# Reading mutations at an antibody interface with a PH domain-containing protein

The binder covers a stretch of β-strands and adjoining loops on its target, a PH domain-containing protein. This surface mixes aromatic and aliphatic side chains with charged groups and exposed backbone.

Target sequence: MEQQIEAKLTGTDSTIDGTLEPIAYGNFTKAYEFKSVDGTLHLIIAQEADGGWIRLTGTEPYLSSWIDELAAQVG

The starting binder, an antibody Fv: VH: QVQLVQSGAEVKKPGASVKVSCKASGYTFTRSFFVWVRQAPGQGLEWMGDLLASSGRTFYSENFKGRVTMTRDTSTSTVYMELSSLRSEDTAVYYCARSDVDYRQRLHWGQGTLVTVSS VL: DIQMTQSPSSLSASVGDRVTITCQASQDIFGFISWYQQKPGKAPKLLIYYANSLEDGVPSRFSGSGSGQDYTLTISSLQPEDFATYYCLQFYRPPFTFGQGTKLEIK

Co-folded model of the target and the binder:
């Protein structure tokens, strides 16, 4: 059963709250979709073979540090 | 100035392969997604696949059933698309396009390469 | 797969007209849509990205709008150089798919 989890990102003035959901995306073995509660931020991320994380699509522009923050919360 | 310059037109017979090159200049090559799109005469645009320049990871359209291979050479800032087992319906203009990894939806296109498949 | 249904497939309009072109996605694509202009013999040119962001150097008479499954490209006052074919592209989930195109012709 796929399950959303609560996730948080560091905003300029406050925490950006949202949900993080595992998804199928091409041939990635681990991919996730983040949607902020307020609807302003939407990111799809995936893990590369070397263990690094990348953004596949989403809100433009975005902070690259948010990809690292989400990756840390996937555990 | 950012540019994508593609290799020249090709004429091929059914059953052959074609390899189209796309040389990128004017930006950091490894910060790119490259997209290949084709357009048959008088028809719309069809996505063929993407390549992430930093790692070489590819995403292919299932419509090509493993006939497409995309590669890159970082030392020459060039990406390649090879289509095998050519058929007459593969006659099309083949475009490469590029986006920055941070702006995935902002594609800028090469000039296109006509591939004609005829007996 | 996400289908992009573009309408109309063609239209004729006069210089100065307001023109709208729509794309309907088969599911929510959350604004992950871009719009391209293509003239005969030329590569597509980016107009609008992320549903409503205008690309640098594109005239302000072009605008994008919409949400969910329904998106619109608008040309507020048609100019002679705007006669072309227009495509939408969804970039939410692979396979990435284009609308079938809208050919805009002079009346």
């Amino acid at each position: 059963m796929e399950q959303q989890i609560e996730a948080k990102l560091t905003g300029t003035d406050s925490t950006i709250d949202g949900t993080l959901e595992p998804i199928a995306y091409g041939n990635f073995t681990k991919a996730y979709e983040f949607k902020s509660v307020d609807g302003t931020l939407h990111l799809i991320i995936a893990q590369e073979a070397d263990g690094g994380w990348i953004r596949l699509t989403g809100t433009e522009p975005y902070l690259s540090s948010w990809i690292d923050e989400l990756a840390a919360q996937v555990g | 100035q950012v540019q994508l310059v593609q290799s020249g037109a090709e004429v091929k017979k059914p059953g052959a392969s074609v390899k189209v090159s796309c040389k990128a200049s004017g930006y950091t090559f490894t910060r790119s997604f490259f997209v290949w799109v084709r357009q048959a005469p008088g028809q719309g645009l069809e996505w063929m696949g993407d390549l992430l320049a930093s790692s070489g990871r590819t995403f292919y359209s299932e419509n090509f059933k493993g006939r497409v291979t995309m590669t890159r050479d970082t030392s020459t800032s060039t990406v390649y698309m090879e289509l095998s087992s050519l058929r007459s319906e593969d006659t099309a203009v083949y475009y490469c396009a590029r986006s920055d990894v941070d702006y995935r939806q902002r594609l800028h296109w090469g000039q296109g390469t006509l591939v004609t498949v005829s007996s | 797969d996400i289908q992009m249904t573009q309408s109309p497939s063609s239209l004729s309009a006069s210089v100065g007209d307001r023109v709208t072109i729509t794309c309907q996605a088969s599911q929510d694509i959350f604004g992950f849509i871009s719009w391209y202009q293509q003239k005969p013999g030329k590569a597509p040119k980016l107009l609008i990205y992320y549903a409503n962001s205008l690309e640098d150097g594109v005239p302000s008479r072009f605008s994008g709008s919409g949400s969910g499954q329904d998106y619109t490209l608008t040309i507020s006052s048609l100019q002679p150089e705007d006669f072309a074919t227009y495509y939408c592209l969804q970039f939410y989930r692979p396979p990435f798919t284009f609308g079938q195109g809208t050919k805009l012709e002079i009346k």

H: and L: mark the binder's heavy and light chains, each numbered sequentially, and unprefixed residues belong to the target. All structures and outcomes here are computed, and none has been confirmed by experiment. Each candidate is compared with its parent, the best design so far.

## L:F32S

What happens when serine replaces this CDR-L1 phenylalanine?

Predicted affinity is lower, so the parent stays. L:Phe32 lies against His42, Thr57 and Gly58, whereas serine only grazes Gly58. Heavy-chain contacts also shift, but the missing ring is the likeliest cause.

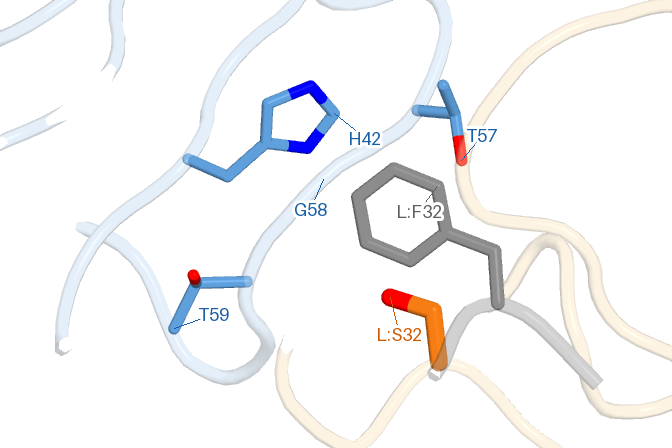
L:F32S beside His42, Thr57, Gly58 and Thr59, with the old side chain gray, the new one orange and target residues blue. The close-ups each come from a single predicted structure, whose polar contacts are dashed; the discussion ignores those that don't recur across predictions.

## H:R57E

How does a charge reversal in CDR-H2 fare?

It is predicted to be tolerated, but is not kept. H:Arg57 forms a salt bridge with Glu48, hydrogen-bonds to Asn27 and touches Phe28. Glutamate puts a like charge near Glu48, yet packs there and bonds to the Ala49 backbone, which may compensate.

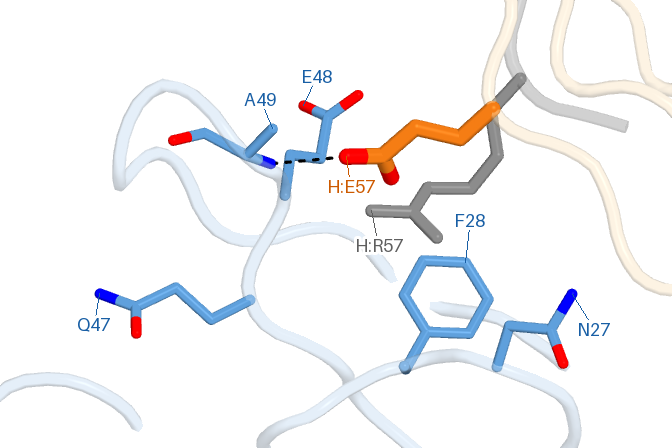
H:R57E near Asn27, Phe28, Glu48 and Ala49.

## H:D102Y

What does exchanging a CDR-H3 aspartate for tyrosine do?

It brings a predicted loss and is dropped. Tyrosine still contacts Tyr62 and adds a backbone hydrogen bond to Arg55, but loses the aspartate's bond to Tyr62. The short acid probably suits that partner better.

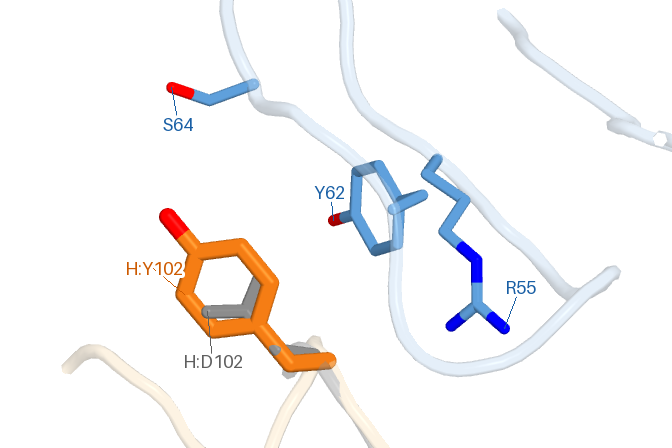
H:D102Y with Arg55, Tyr62 and Ser64.

## H:V101W/L:R93Y/L:F96W

What follows from introducing three large aromatic side chains?

The candidate comes out behind in the prediction. H:Trp101 gains packing against Ile54 and Arg55, while L:Trp96 remains at the fringe of Tyr25. L:Tyr93 bonds to the Ala24 backbone but gives up the arginine's Ile23 contact and Glu33 salt bridge. That may outweigh the gains, though no mutation is isolated.

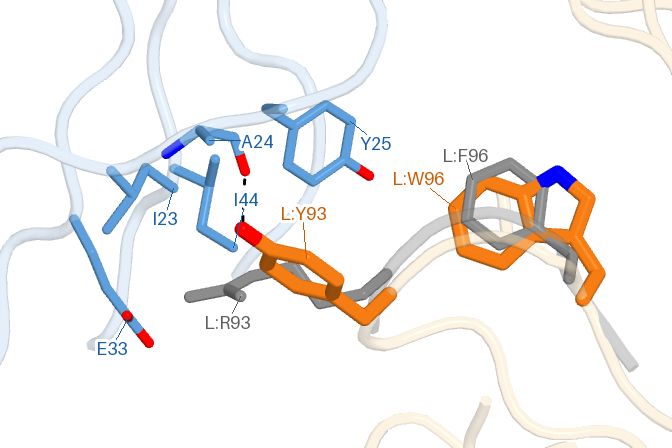
L:R93Y/L:F96W among Ile23, Ala24, Tyr25, Glu33 and Ile44.

## H:F59I/L:R93Y/L:F96I

How does the same tyrosine fare alongside two isoleucines?

The predicted loss is large. In the parent, H:Phe59 and L:Phe96 only brush Asn27 and Tyr25, respectively, while L:Arg93 pairs with Glu33. The candidate cannot be placed reliably on the target, so its contacts are unknown.

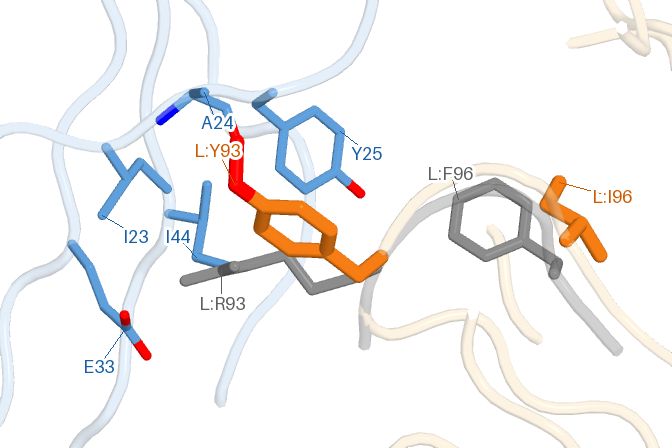
L:R93Y/L:F96I with Ile23, Tyr25 and Glu33.

## H:Y103R

What does arginine do in place of this CDR-H3 tyrosine?

Predicted affinity is about the same, and the parent stays. H:Tyr103 rests against Glu60 and Pro61. Arginine keeps only the Glu60 contact and forms no salt bridge: neighboring opposite charges need not pair.

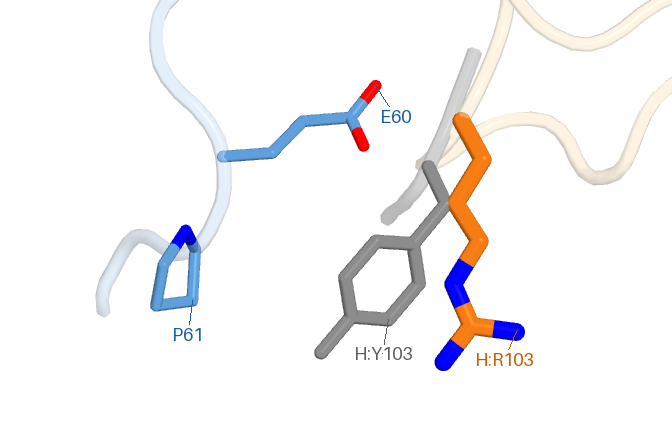
H:Y103R beside Glu60 and Pro61.

## H:F33T/H:Y103F/L:F30M

What if aromatic residues in three loops change together?

The candidate is expected to be a weaker binder. H:Thr33 loses a faint Arg55 contact, H:Phe103 keeps Glu60 but loses Pro61, and L:Met30 keeps His42 but loses Lys35. Hydrogen bonds from the binder's backbone to Glu60 and Thr57 also disappear, suggesting a general loosening.

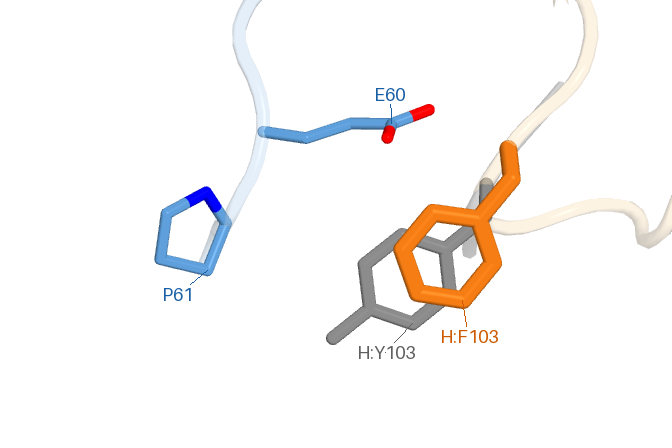
H:Y103F beside Glu60 and Pro61.

## H:Y103H

How does histidine compare with H:Tyr103?

It is predicted to be tolerated, without displacing the parent. Packing against Glu60 and Pro61 gives way to a hydrogen bond with Glu60, while H:Arg104 and H:Gln105 lose their backbone bonds to that residue. Taken with the arginine result, this suggests a permissive position.

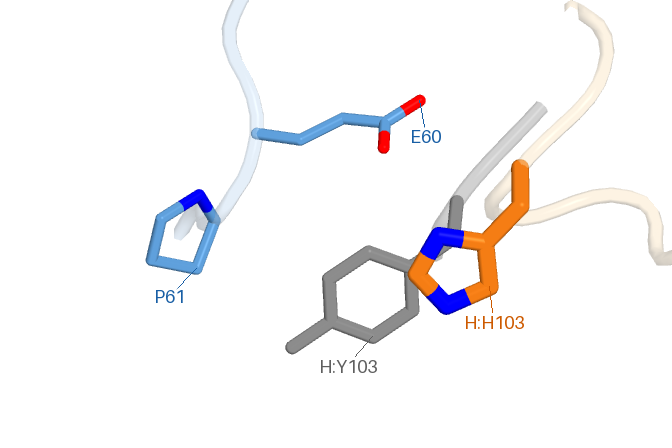
H:Y103H with Glu60 and Pro61.

## H:R57Q/L:F91L/L:F96Y

What comes of a neutral amide in CDR-H2 plus two CDR-L3 mutations?

The combination is predicted to be advantageous and becomes the parent. L:Tyr96 packs against and hydrogen-bonds to Tyr25, which phenylalanine scarcely reached. L:Leu91 preserves the backbone bond to Thr57. H:Gln57 keeps Phe28 and trades its Asn27 and Glu48 interactions for a bond to the Ala49 backbone. The added hydroxyl is a plausible contributor, but credit belongs to the set.

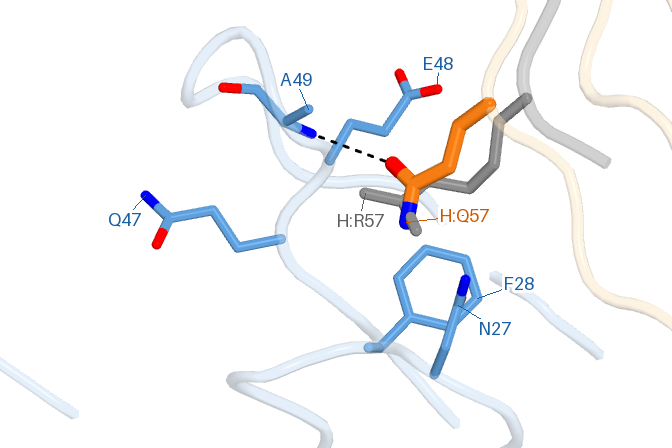
H:R57Q near Asn27, Phe28, Glu48 and Ala49.

## H:V101T/L:F32N/L:Y96F

What if that hydroxyl is removed while two other positions turn polar?

Predicted affinity is lower than the parent's. L:Phe96 loses most of the Tyr25 contact, and L:Asn32 replaces ring packing with hydrogen bonds to His42 and Thr57. H:Thr101 retains the backbone bond to Arg55. Either light-chain mutation could be responsible, since new polar bonds do not always repay lost packing.

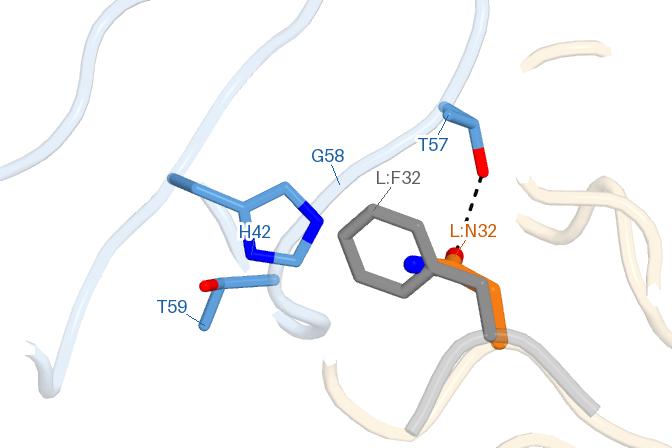
L:F32N with His42, Thr57, Gly58 and Thr59.

## L:F32Y/L:Y92V/L:R93I

How does a CDR-L1 tyrosine combine with two aliphatic residues in CDR-L3?

The set is predicted to be severely damaging, and no dependable binding arrangement emerges. In the parent, L:Tyr92 hydrogen-bonds to Glu33 and L:Arg93 forms a salt bridge with it. Valine and isoleucine side chains can do neither, a likely cost, although L:Tyr32 may also matter.

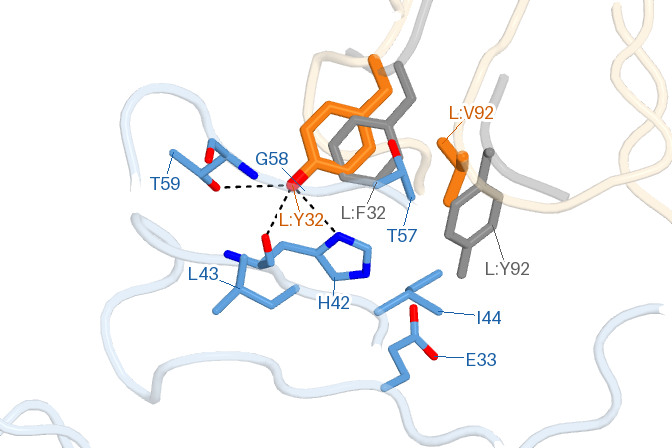
L:F32Y/L:Y92V near Glu33, His42, Ile44 and Thr57.

## H:R104K

What happens when one positive side chain replaces another?

The candidate is expected to be a much weaker binder. Lysine keeps the bond to the Leu56 backbone and its own backbone bond to Glu60, but loses packing against Thr57. Elsewhere, H:Phe33, H:Gln57 and H:Phe59 lose contacts. Arginine's broad, flat tip may help seat the heavy chain, though the local changes hardly explain so large a loss.

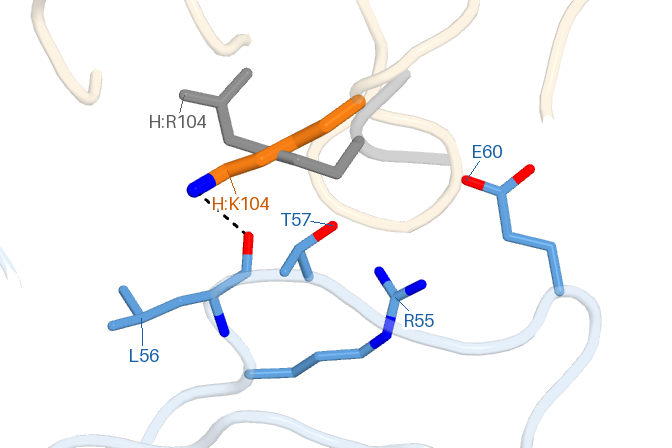
H:R104K among Arg55, Leu56, Thr57 and Glu60.

## H:F33Y/L:Y92F/L:R93F

What do two CDR-L3 phenylalanines and a CDR-H1 tyrosine bring?

The candidate comes out far behind in the prediction, with no trustworthy placement. Both side chains that bond to Glu33 again lose their polar groups, which may explain the result. An effect of altering H:Phe33, which sits against Ile54 and Leu56 in the parent, cannot be separated.

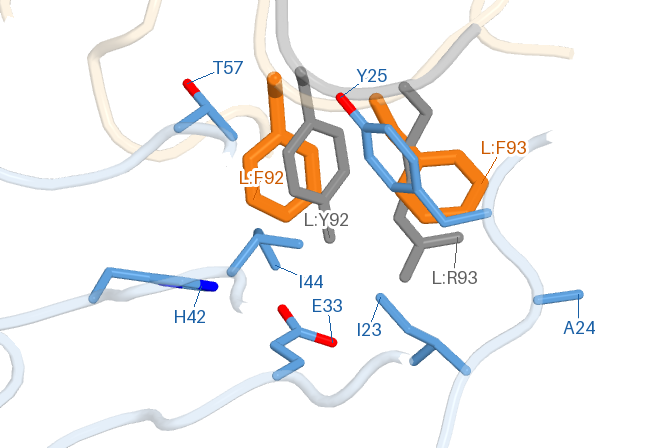
L:Y92F/L:R93F with Ile23, Tyr25, Glu33 and Ile44.

## H:F59W

How does a larger ring fare at this CDR-H2 position?

It gives a predicted gain and is carried forward. Tryptophan covers Gly26 and Phe28, as phenylalanine did. Elsewhere, L:Tyr92 gains His42 and some heavy-chain packing lapses. The broader ring may fit this target loop better, but the contacts do not settle the reason.

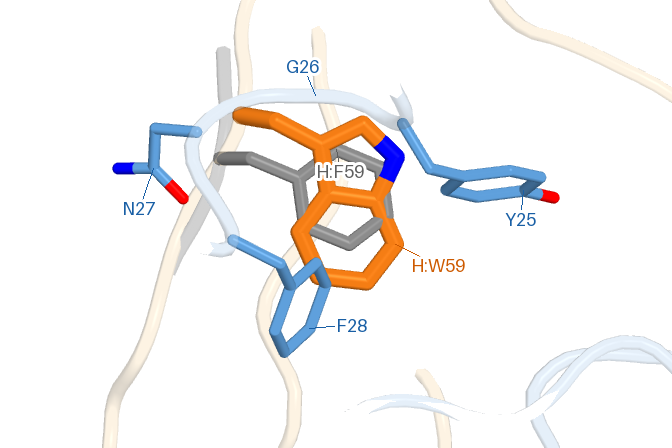
H:F59W beside Tyr25, Gly26, Asn27 and Phe28.

## H:S55H

What does histidine do in place of a nearby serine?

Predicted affinity is higher, and this candidate becomes the parent. H:Ser55 engages Glu48 alone, whereas histidine packs against and hydrogen-bonds to both Glu48 and Asp50. Its longer reach and two ring nitrogens probably suit this acidic pair.

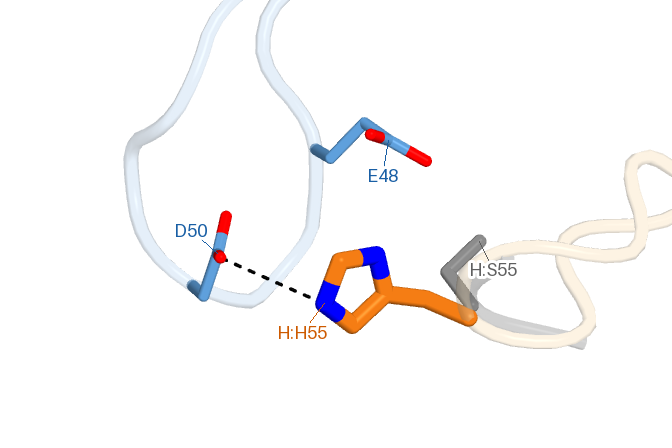
H:S55H with Glu48 and Asp50.

## H:D102G/H:Y103K/L:R93N

What follows from redistributing charge across CDR-H3 and CDR-L3?

Predicted affinity is far lower, and the binding geometry is too uncertain to read. The mutations remove the aspartate that bonds to Tyr62 and the arginine that pairs with Glu33. These seem likelier causes than replacing H:Tyr103, which only skims the target in this parent.

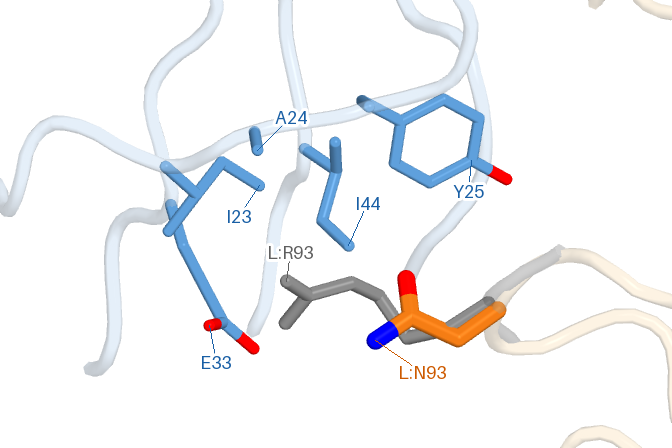
L:R93N overlaid on the parent's pose, near Ile23, Tyr25 and Glu33.

## H:D102G

What does the glycine do alone?

It is predicted to be damaging and is not kept. The bonds to Arg55 and Tyr62 vanish, leaving only glancing contacts, and glycine may also loosen the loop. The loss is smaller than the triple mutation's, suggesting that one or both companions added to that result.

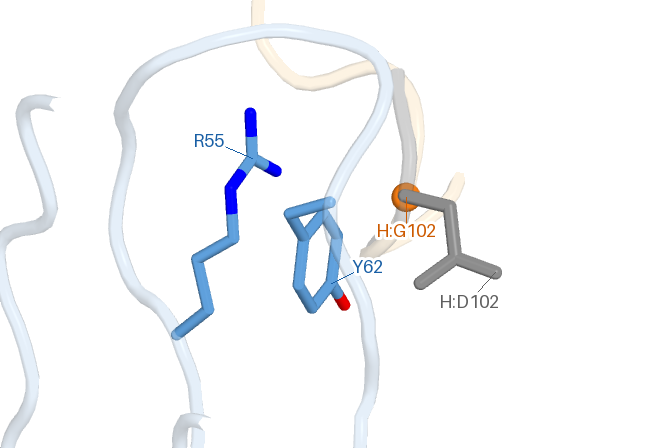
H:D102G beside Arg55 and Tyr62.

## The resulting design and what the target favors

The best design carries H:S55H/H:R57Q/H:F59W/L:F91L/L:F96Y. Its interface is confidently modelled, and it is expected to be a much stronger binder than the starting Fv.

Final sequence: VH: QVQLVQSGAEVKKPGASVKVSCKASGYTFTRSFFVWVRQAPGQGLEWMGDLLASHGQTWYSENFKGRVTMTRDTSTSTVYMELSSLRSEDTAVYYCARSDVDYRQRLHWGQGTLVTVSS VL: DIQMTQSPSSLSASVGDRVTITCQASQDIFGFISWYQQKPGKAPKLLIYYANSLEDGVPSRFSGSGSGQDYTLTISSLQPEDFATYYCLQLYRPPYTFGQGTKLEIK

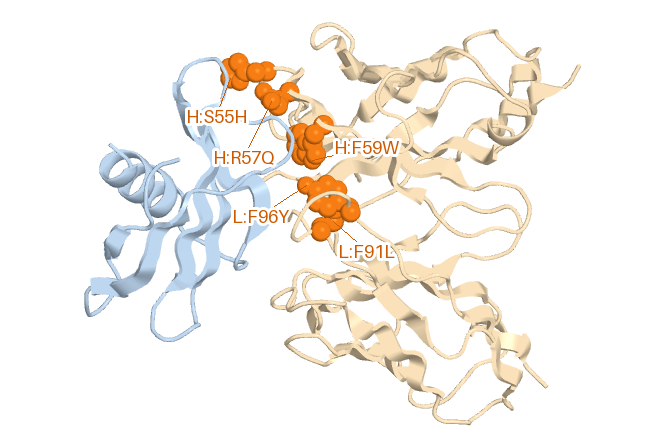
The whole final complex, with the target pale blue, the binder pale orange and side chains that differ from the start as orange spheres.

On the light chain, the predictions favor the ring of L:Phe32 against His42, Thr57 and Gly58. They also favor L:Tyr92 and L:Arg93 as polar partners for Glu33, and L:Tyr96 against Tyr25, although that evidence comes only from combined mutations.

On the heavy chain, they favor H:Asp102 beside Tyr62, H:Arg104 along Leu56 and Thr57, a broad H:Trp59 ring over Gly26 and Phe28, and H:His55 bonding to Glu48 and Asp50. Positions H:57 and H:103 appear to accept varied chemistry.

The predictions argue against shrinking L:Phe32, stripping Glu33 of its partners, replacing H:Asp102 with glycine or tyrosine, and treating lysine as equivalent to H:Arg104.